Client: The target is a MafI family immunity protein from Enterobacteriaceae: MDIKYKEIEAKLFELIDMLKTCFTQTELDEVIEFIKYNEYGLALDTVIDIIIEEDKKINNDILNMMIKLSNIMNLDSESLNKKMIAYIL

The starting antibody Fv is: VH: QVQLVQSGAEVKKPGASVKVSCKASGYQSTRFFIHWVRQAPGQGLEWMGWIYFSSGYTNYTQMFQGRVTMTRDTSISTAYMEVSRLRSDDTAVYYCARATLRKKLATPGEVWGKGTTVTVSS VL: QSALTQPPSASGSPGQSVTISCTGTSSDVGDDDGVSWYQQHPGKAPKLMIYEVSKRLSGVPDRFSGSKSGNTASLTVSGLQAEDEADYYCSSVGSSLTWVFGGGTKLTVL

Predicted complex (target, then binder):
């Protein structure tokens, strides 16, 4: 239980570091705030929403990390993948 | 000119359900929370839960576990809060409030609806 | 879980200062800057005045100020005016983005 949440947090911060190439600091701070309050699912949803709303283009490494996070959190990875197809470089 | 418009007052019998609406106008994004807060006559503010408008994720206070359902319809910018198995002590004004994402998540209710009075009497 | 404790009432004469306390734990007040203050007049919705301990919302007069020390946040209303007579609630943000409210303080302007 504690170990699973620590893994999720670590991967979320790894994702945040990868996103520095295309997210503004204000956008990254929004994601970090969700992590601060233990809302890891909403942190990932916020990444997804920012990509879509701001028309961000992401590489496959970023997508793969998002899918890993979705799987660890038992979220719908297939829906995530479908949403992100239009945003892959 | 962000505004929350709530549905009108309700009178219900014990055991019934009530569904209150909260229409959010003037917003460009779905990245916000709608919090629901109630206030019994002469009492303080009591937090009930939130819904994240984009995803529809919810979080309810334990006291309402199994009795409250929060939903939203993004196509008409409206959040809903439903309480089932009403009791006389559910008599209260029910407020919706919005937490904005631009400055701080989960920060305060910058915008509040005017409230919906729900009266539960036999 | 955490409860925020406020005095049930406070009072002052016009032109004086009044301070309303809000005491919690280290997790909801001491270590967290998510403390807010709301003003509520009778029959009206709460109105946000102060957020992040000490930041005034746009349009809130500077005679309203917020601070904290240890596990106690404080709202100070200086230059008290008749329209300041209202209920005042503090709030904090818990884990999973929950809101916790104080019990409220009725401020009377004498």
């Amino acid at each position: 239980m504690d170990i699973k949440y620590k893994e999720i947090e670590a991967k979320l911060f790894e994702l945040i570091d990868m996103l520095k190439t295309c997210f503004t600091q204000t956008e990254l701070d929004e994601v970090i705030e969700f992590i601060k309050y233990n809302e890891y699912g909403l942190a990932l949803d916020t990444v997804i929403d920012i990509i879509i709303e701001e028309d961000k283009k992401i590489n496959n490494d970023i997508l793969n990390m998002m899918i890993k996070l979705s799987n660890i959190m038992n979220l719908d990875s297939e829906s995530l993948n479908k949403k992100m197809i239009a945003y892959i470089l | 000119q962000v505004q929350l418009v709530q549905s009108g007052a309700e009178v219900k019998k014990p055991g019934a359900s009530v569904k209150v609406s909260c229409k959010a106008s003037g917003y460009q994004s779905t990245r916000f929370f709608i919090h629901w807060v109630r206030q019994a006559p002469g009492q303080g503010l009591e937090w009930m839960g939130w819904i994240y408008f984009s995803s529809g994720y919810t979080n309810y206070t334990q006291m309402f576990q199994g009795r409250v359902t929060m939903t939203r319809d993004t196509s008409i910018s409206t959040a809903y809060m439903e309480v089932s198995r009403l009791r006389s002590d559910d008599t209260a004004v029910y407020y919706c409030a919005r937490a904005t994402l631009r400055k701080k998540l989960a920060t305060p209710g910058e915008v509040w609806g005017k409230g919906t009075t729900v009266t539960v009497s036999s | 879980q955490s409860a925020l404790t406020q005095p049930p009432s406070a009072s002052g004469s016009p032109g004086q200062s009044v301070t309303i306390s809000c005491t919690g734990t280290s997790s909801d007040v001491g270590d967290d800057d998510g403390v807010s203050w709301y003003q509520q007049h009778p029959g009206k919705a709460p109105k946000l005045m102060i957020y992040e301990v000490s930041k005034r919302l746009s349009g809130v007069p500077d005679r309203f100020s917020g601070s904290k020390s240890g596990n106690t946040a404080s709202l100070t209303v200086s230059g008290l005016q008749a329209e300041d007579e209202a209920d005042y609630y503090c709030s904090s943000v818990g884990s999973s983005l929950t809101w916790v409210f104080g019990g409220g303080t009725k401020l009377t302007v004498l």

Where do they meet?

Consultant: At a mostly helical site where target Phe34, Tyr37 and Leu42 lie among the acidic Glu30, Glu33, Glu39, Asp45, Asp49 and Glu53. All structures and binding outcomes here are computed, not measured.

Numbering is sequential along each chain. Antibody residues are marked heavy-chain or light-chain; the rest are the target's. Each mutant is compared with the parent sequence, the best design so far.

Client: With aspartate in place of heavy-chain Ser55, serine in place of light-chain Asp32 and arginine in place of light-chain Leu97, is weaker binding predicted?

Consultant: Yes, far weaker binding is predicted. Light-chain Leu97, in CDR-L3, rests against Phe34, Tyr37 and Glu39, while the other two only graze the target. A charge may suit those rings poorly, but no reliable pose emerges.

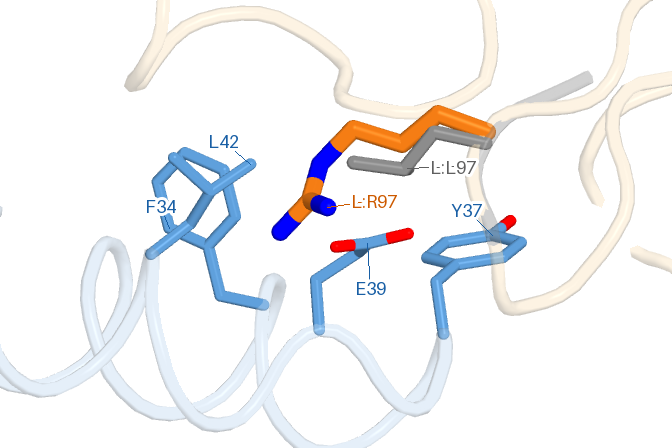
Arginine (orange) in place of light-chain Leu97 (gray), overlaid on the parent pose, with target Phe34, Tyr37 and Glu39 (blue). In every panel, a dashed line is a polar contact in that particular model; the discussion ignores those that don't recur across predictions.

Client: How does proline in place of heavy-chain Tyr52 change binding?

Consultant: It sharply erodes predicted binding. This CDR-H2 tyrosine covers Phe34 and Leu42; proline probably strips that cover and may distort the loop.

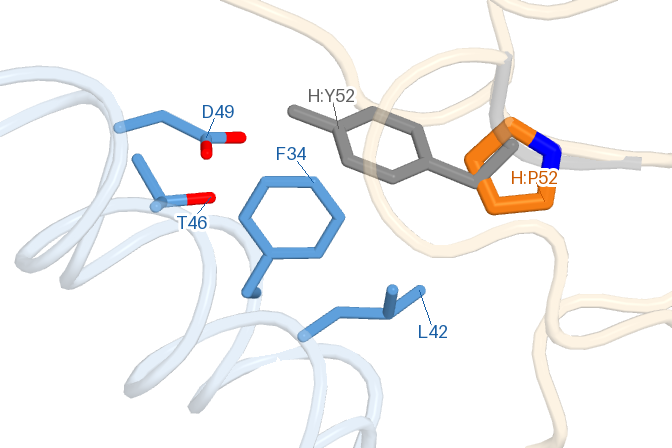
Proline in place of heavy-chain Tyr52, overlaid near Phe34 and Leu42.

Client: Might asparagine in place of heavy-chain Tyr52, arginine in place of heavy-chain Tyr57 and leucine in place of light-chain Val93 be expected to weaken binding?

Consultant: Yes, poorer binding is expected. Both tyrosines lean on Leu42, and the valine on Tyr37. The mutant cannot be placed confidently, and no single swap can be blamed.

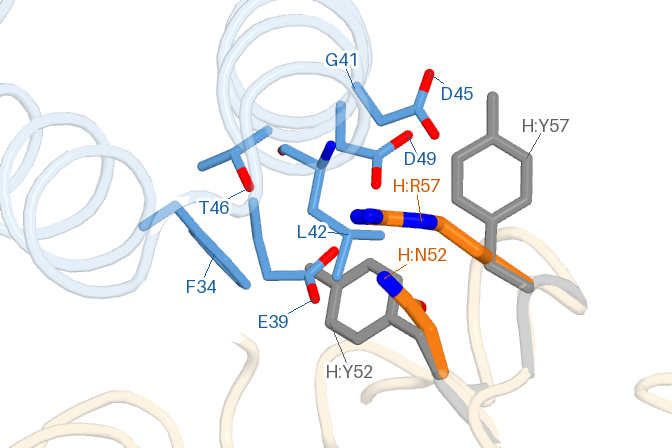
Asparagine and arginine in place of heavy-chain Tyr52 and Tyr57, overlaid near Phe34, Leu42 and Asp45.

Client: Take arginine in place of heavy-chain Ser29, histidine in place of heavy-chain Lys104 and valine in place of light-chain Gly94. Would one anticipate a loss?

Consultant: Yes, weaker binding is predicted. The serine hydrogen-bonds to Glu53, and the others make only glancing contact. Without a dependable pose, the cause stays open.

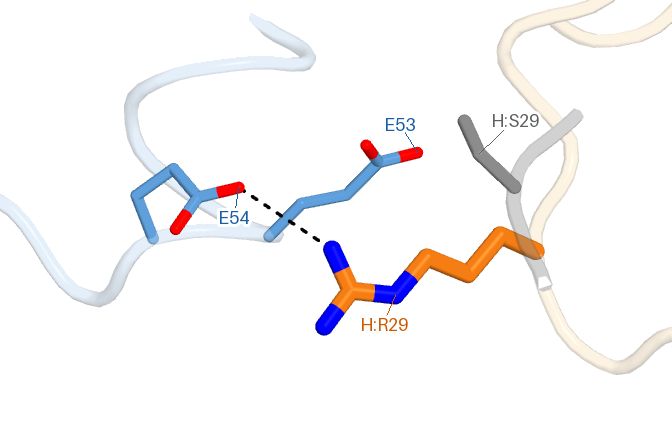
Arginine in place of heavy-chain Ser29, near Glu53 and Glu54.

Client: What do lysines in place of heavy-chain Arg31 and Leu105 do?

Consultant: They erode predicted binding. The CDR-H1 arginine bridges Glu30 and Glu53, and the CDR-H3 leucine lies against Glu33 and Phe34. Lysine may replace neither the forked charge nor the greasy surface.

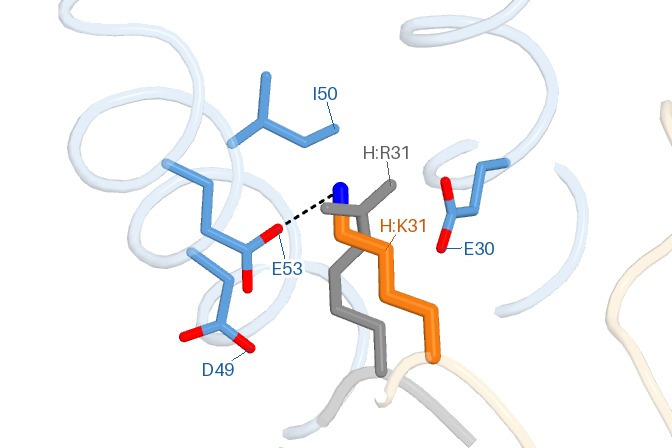
Lysine in place of heavy-chain Arg31, near Glu30 and Glu53.

Client: Might isoleucine in place of heavy-chain Ser54 and glycine in place of light-chain Ser96 be expected to weaken binding?

Consultant: Yes, poorer binding is expected. The serines hydrogen-bond to Asp49 and Glu39 respectively, and neither replacement has a hydroxyl, which may explain it.

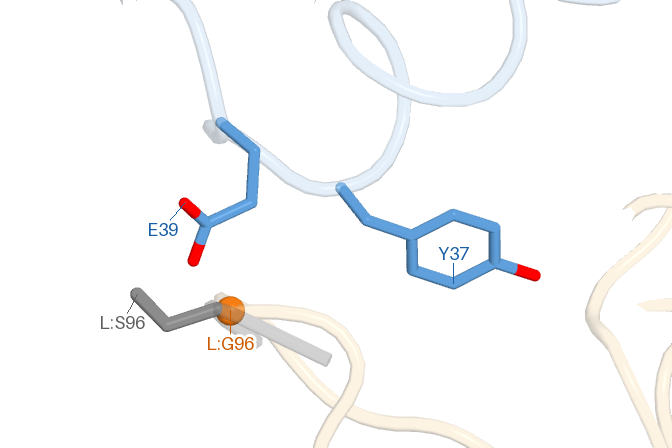
Glycine in place of light-chain Ser96, near Tyr37 and Glu39.

Client: With leucine in place of heavy-chain Tyr52 and glutamine in place of light-chain Val93, is weaker binding expected?

Consultant: Yes, a large loss is predicted. Packing against Phe34, Leu42 and Tyr37 plausibly suffers when a ring disappears and a small hydrophobe turns polar.

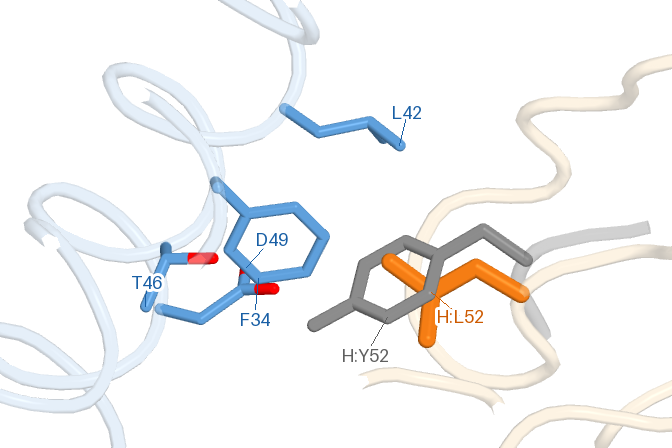
Leucine in place of heavy-chain Tyr52, overlaid near Phe34 and Leu42.

Client: Explain briefly the effect of tryptophan in place of heavy-chain Leu101, tyrosine in place of light-chain Ser96 and lysine in place of light-chain Leu97.

Consultant: Predicted binding erodes severely. Both leucines touch Phe34, where extra bulk or charge may fit badly, though the new arrangement is uncertain.

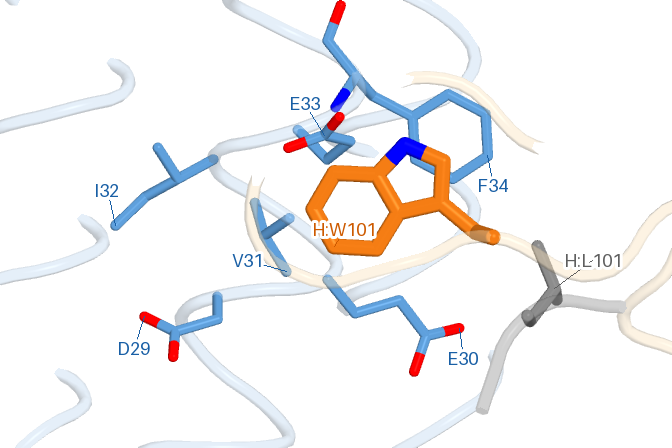
Tryptophan in place of heavy-chain Leu101, overlaid near Glu30 and Phe34.

Client: Might glycine in place of light-chain Leu97 be expected to weaken binding?

Consultant: Yes, far poorer binding is expected. This lone swap deletes the side chain lying against Phe34, Tyr37 and Glu39, suggesting that its packing matters.

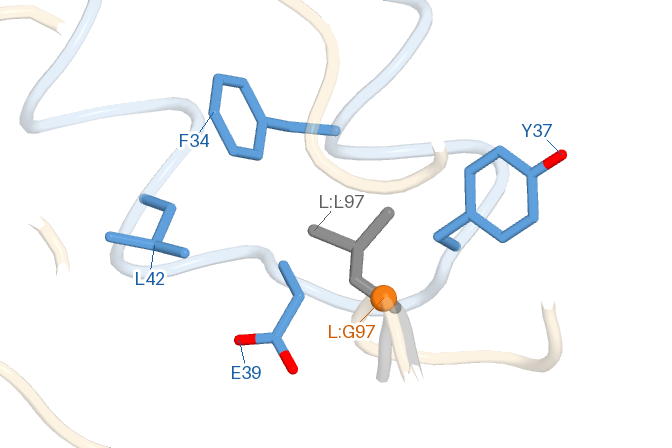
Glycine in place of light-chain Leu97, overlaid near Phe34, Tyr37 and Glu39.

Client: With proline in place of heavy-chain Thr30, would one anticipate a loss?

Consultant: No, comparable binding is predicted. Either residue merely brushes Glu53. The starting design remains the parent sequence.

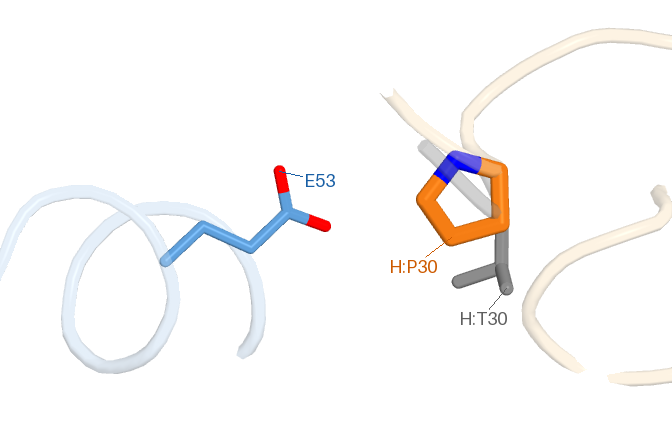
Proline in place of heavy-chain Thr30, near Glu53.

Client: How does arginine in place of heavy-chain Tyr57 do alone?

Consultant: It boosts predicted binding and joins the parent sequence. Arginine keeps the tyrosine's contacts with Gly41 and Leu42, reaches Leu75 and forms a salt bridge with Asp45. Nearby, heavy-chain Ser55 gains a hydrogen bond to Asp45. The earlier mutant containing this arginine therefore probably suffers from its other swaps.

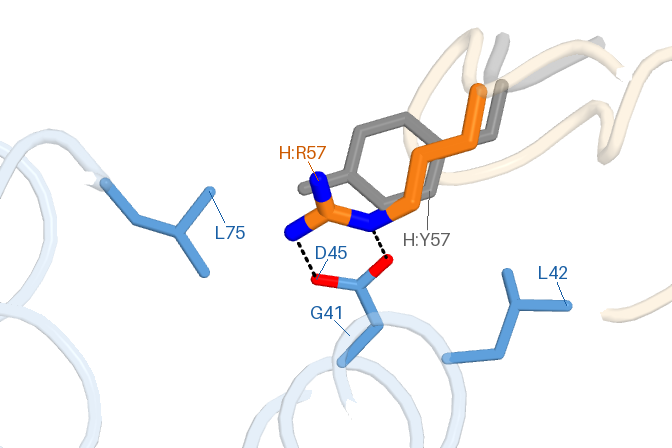
Arginine in place of heavy-chain Tyr57, near Gly41, Leu42, Asp45 and Leu75.

Client: Might histidine in place of heavy-chain Ala106 and asparagine in place of light-chain Ser96 be expected to weaken binding?

Consultant: No, better binding is expected, and both carry forward. Asparagine keeps the serine's hydrogen bonds to Glu39 and the Tyr37 backbone, adding one to the Asn38 backbone. Light-chain Ser95 also bonds to Asn38. The histidine only skims Glu33 and Tyr37, and heavy-chain Leu101 loses its packing. The added bonds may help, but neither swap is isolated.

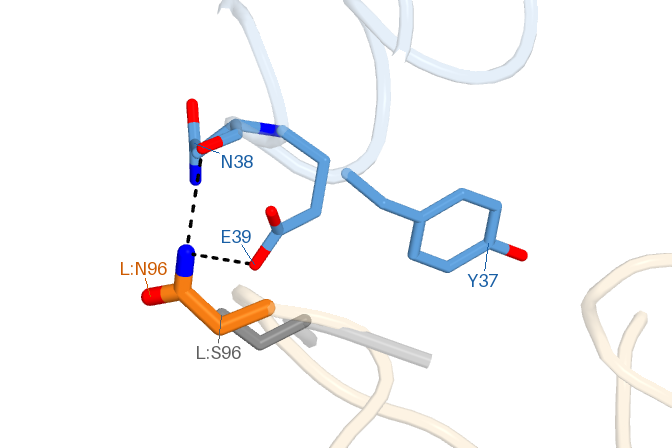
Asparagine in place of light-chain Ser96, near Tyr37, Asn38 and Glu39.

Client: With alanine, proline and lysine in place of heavy-chain Ser29, Arg31 and Arg57 respectively, is weaker binding predicted?

Consultant: Yes, far weaker binding is predicted. The arginines that pair with Glu30, Glu53 and Asp45 go together, a likely cause, though no trustworthy pose confirms it.

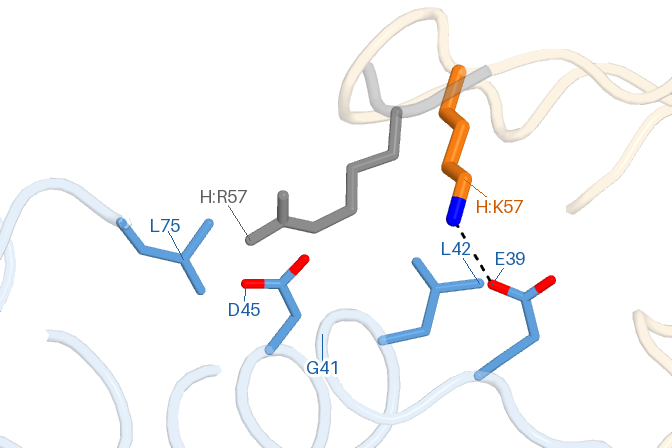
Lysine in place of heavy-chain Arg57, near Leu42 and Asp45.

Client: What does proline in place of light-chain Leu57 do?

Consultant: It leaves predicted binding as is, and is not kept. Neither residue at this CDR-L2 position steadily touches the target.

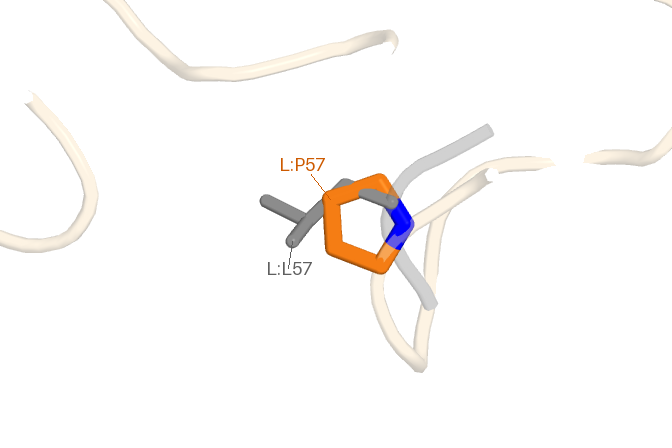
Proline in place of light-chain Leu57, with no target residue nearby.

Client: Might alanine in place of heavy-chain Ser55, arginine in place of light-chain Ser95 and lysine in place of light-chain Asn96 be expected to weaken binding?

Consultant: Yes, much poorer binding is expected. Alanine forfeits the hydrogen bond to Asp45. Arginine still bonds to Asn38, while lysine loses the bond to that residue's backbone but pairs with Glu39. A new salt bridge apparently does not offset the losses.

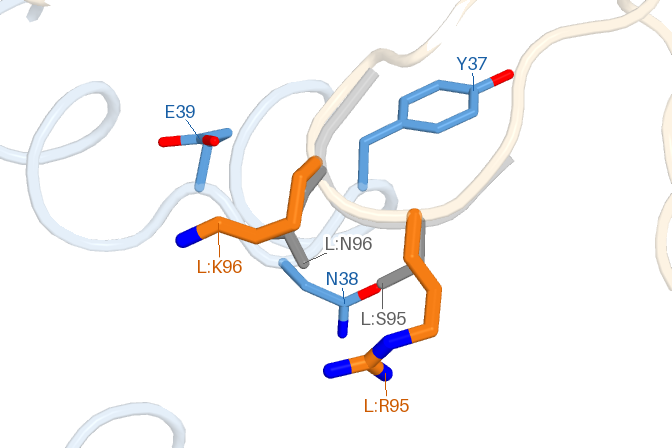
Arginine and lysine in place of light-chain Ser95 and Asn96, near Asn38 and Glu39.

Client: Consider threonine in place of heavy-chain Gln28, aspartate in place of light-chain Ser95 and phenylalanine in place of light-chain Trp99. Would one anticipate a loss?

Consultant: No, better binding is predicted, and all three are kept. Their own contacts don't explain it: aspartate gives up the Asn38 hydrogen bond, and the others lack steady contact before and after. The effect may be indirect, since heavy-chain His106 now bonds to Glu33, heavy-chain Leu101 regains Phe34 and heavy-chain Tyr52 meets Asp45, although some packing elsewhere is lost.

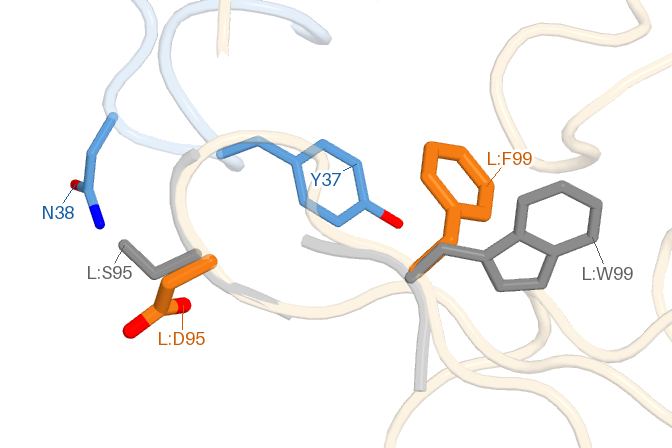
Aspartate and phenylalanine in place of light-chain Ser95 and Trp99, with Tyr37 and Asn38.

Client: How do serine in place of heavy-chain Tyr52 and tryptophan in place of light-chain Leu97 change binding?

Consultant: They greatly erode predicted binding. The tyrosine now lies against Leu42 and Asp45 and bonds to Asp49. Serine may be too small there, and tryptophan too large beside Phe34 and Tyr37.

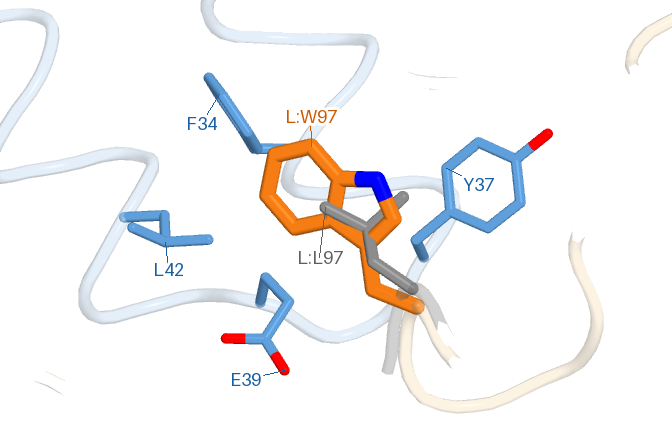
Tryptophan in place of light-chain Leu97, overlaid near Phe34 and Tyr37.

Client: Might threonine in place of heavy-chain Ser54 and lysine in place of light-chain Asn96 be expected to weaken binding?

Consultant: Yes, far poorer binding is expected. Threonine touches Asp49 without the serine's hydrogen bond, and heavy-chain Tyr52 and Ser55 lose theirs to Asp49 and Asp45. Lysine keeps the Tyr37 backbone bond and adds one to Asn38. The disrupted CDR-H2 network may be responsible, though lysine cannot be excluded.

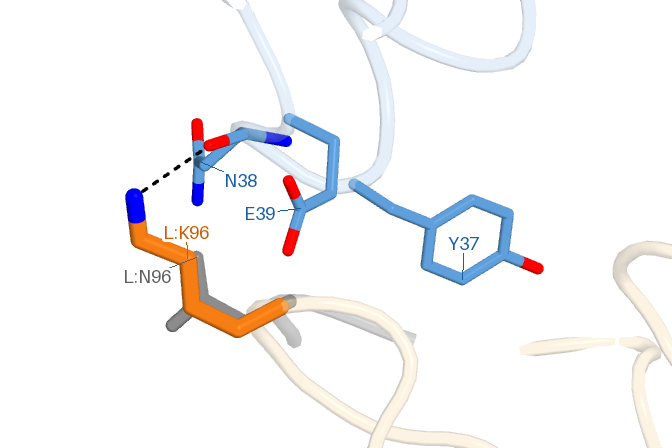
Lysine in place of light-chain Asn96, near Tyr37, Asn38 and Glu39.

Client: Which design comes out best?

Consultant: The one carrying heavy-chain Thr28, Arg57 and His106 with light-chain Asp95, Asn96 and Phe99. Its interface is confidently modelled, and it is predicted to bind far better than the start: VH: QVQLVQSGAEVKKPGASVKVSCKASGYTSTRFFIHWVRQAPGQGLEWMGWIYFSSGRTNYTQMFQGRVTMTRDTSISTAYMEVSRLRSDDTAVYYCARATLRKKLHTPGEVWGKGTTVTVSS VL: QSALTQPPSASGSPGQSVTISCTGTSSDVGDDDGVSWYQQHPGKAPKLMIYEVSKRLSGVPDRFSGSKSGNTASLTVSGLQAEDEADYYCSSVGDNLTFVFGGGTKLTVL

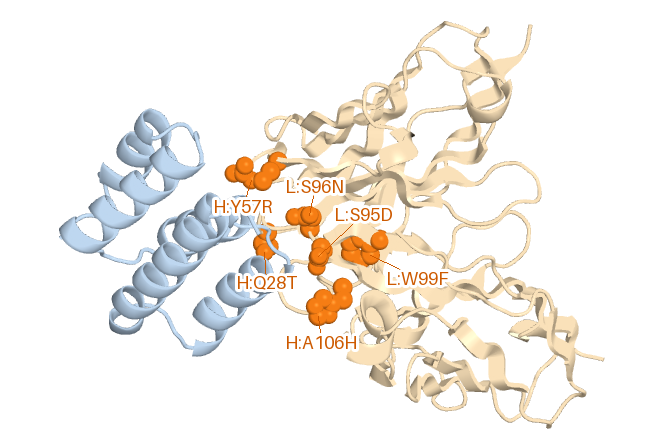
The final complex, target pale blue and binder pale orange, with changed side chains as orange spheres.

Client: So what does this target want?

Consultant: The predictions favor snug hydrophobic cover over Phe34, Tyr37 and Leu42. An aromatic heavy-chain Tyr52 and an aliphatic light-chain Leu97 have the clearest support, with further packing from heavy-chain Phe33, Trp50, Leu101 and Leu105 and light-chain Val93.

Around that patch, they favor heavy-chain Arg31 for Glu30 and Glu53, heavy-chain Arg57 for Asp45, and the small hydroxyls of heavy-chain Ser54 and Ser55 for Asp49 and Asp45. Light-chain position 96 seems to suit a compact, neutral polar residue.

They argue against replacing heavy-chain Tyr52 or light-chain Leu97, and against adding positive charge simply because the site is acidic. Lysine at light-chain 96, or either lysine or arginine at light-chain 97, accompanies large predicted losses, although always alongside other swaps.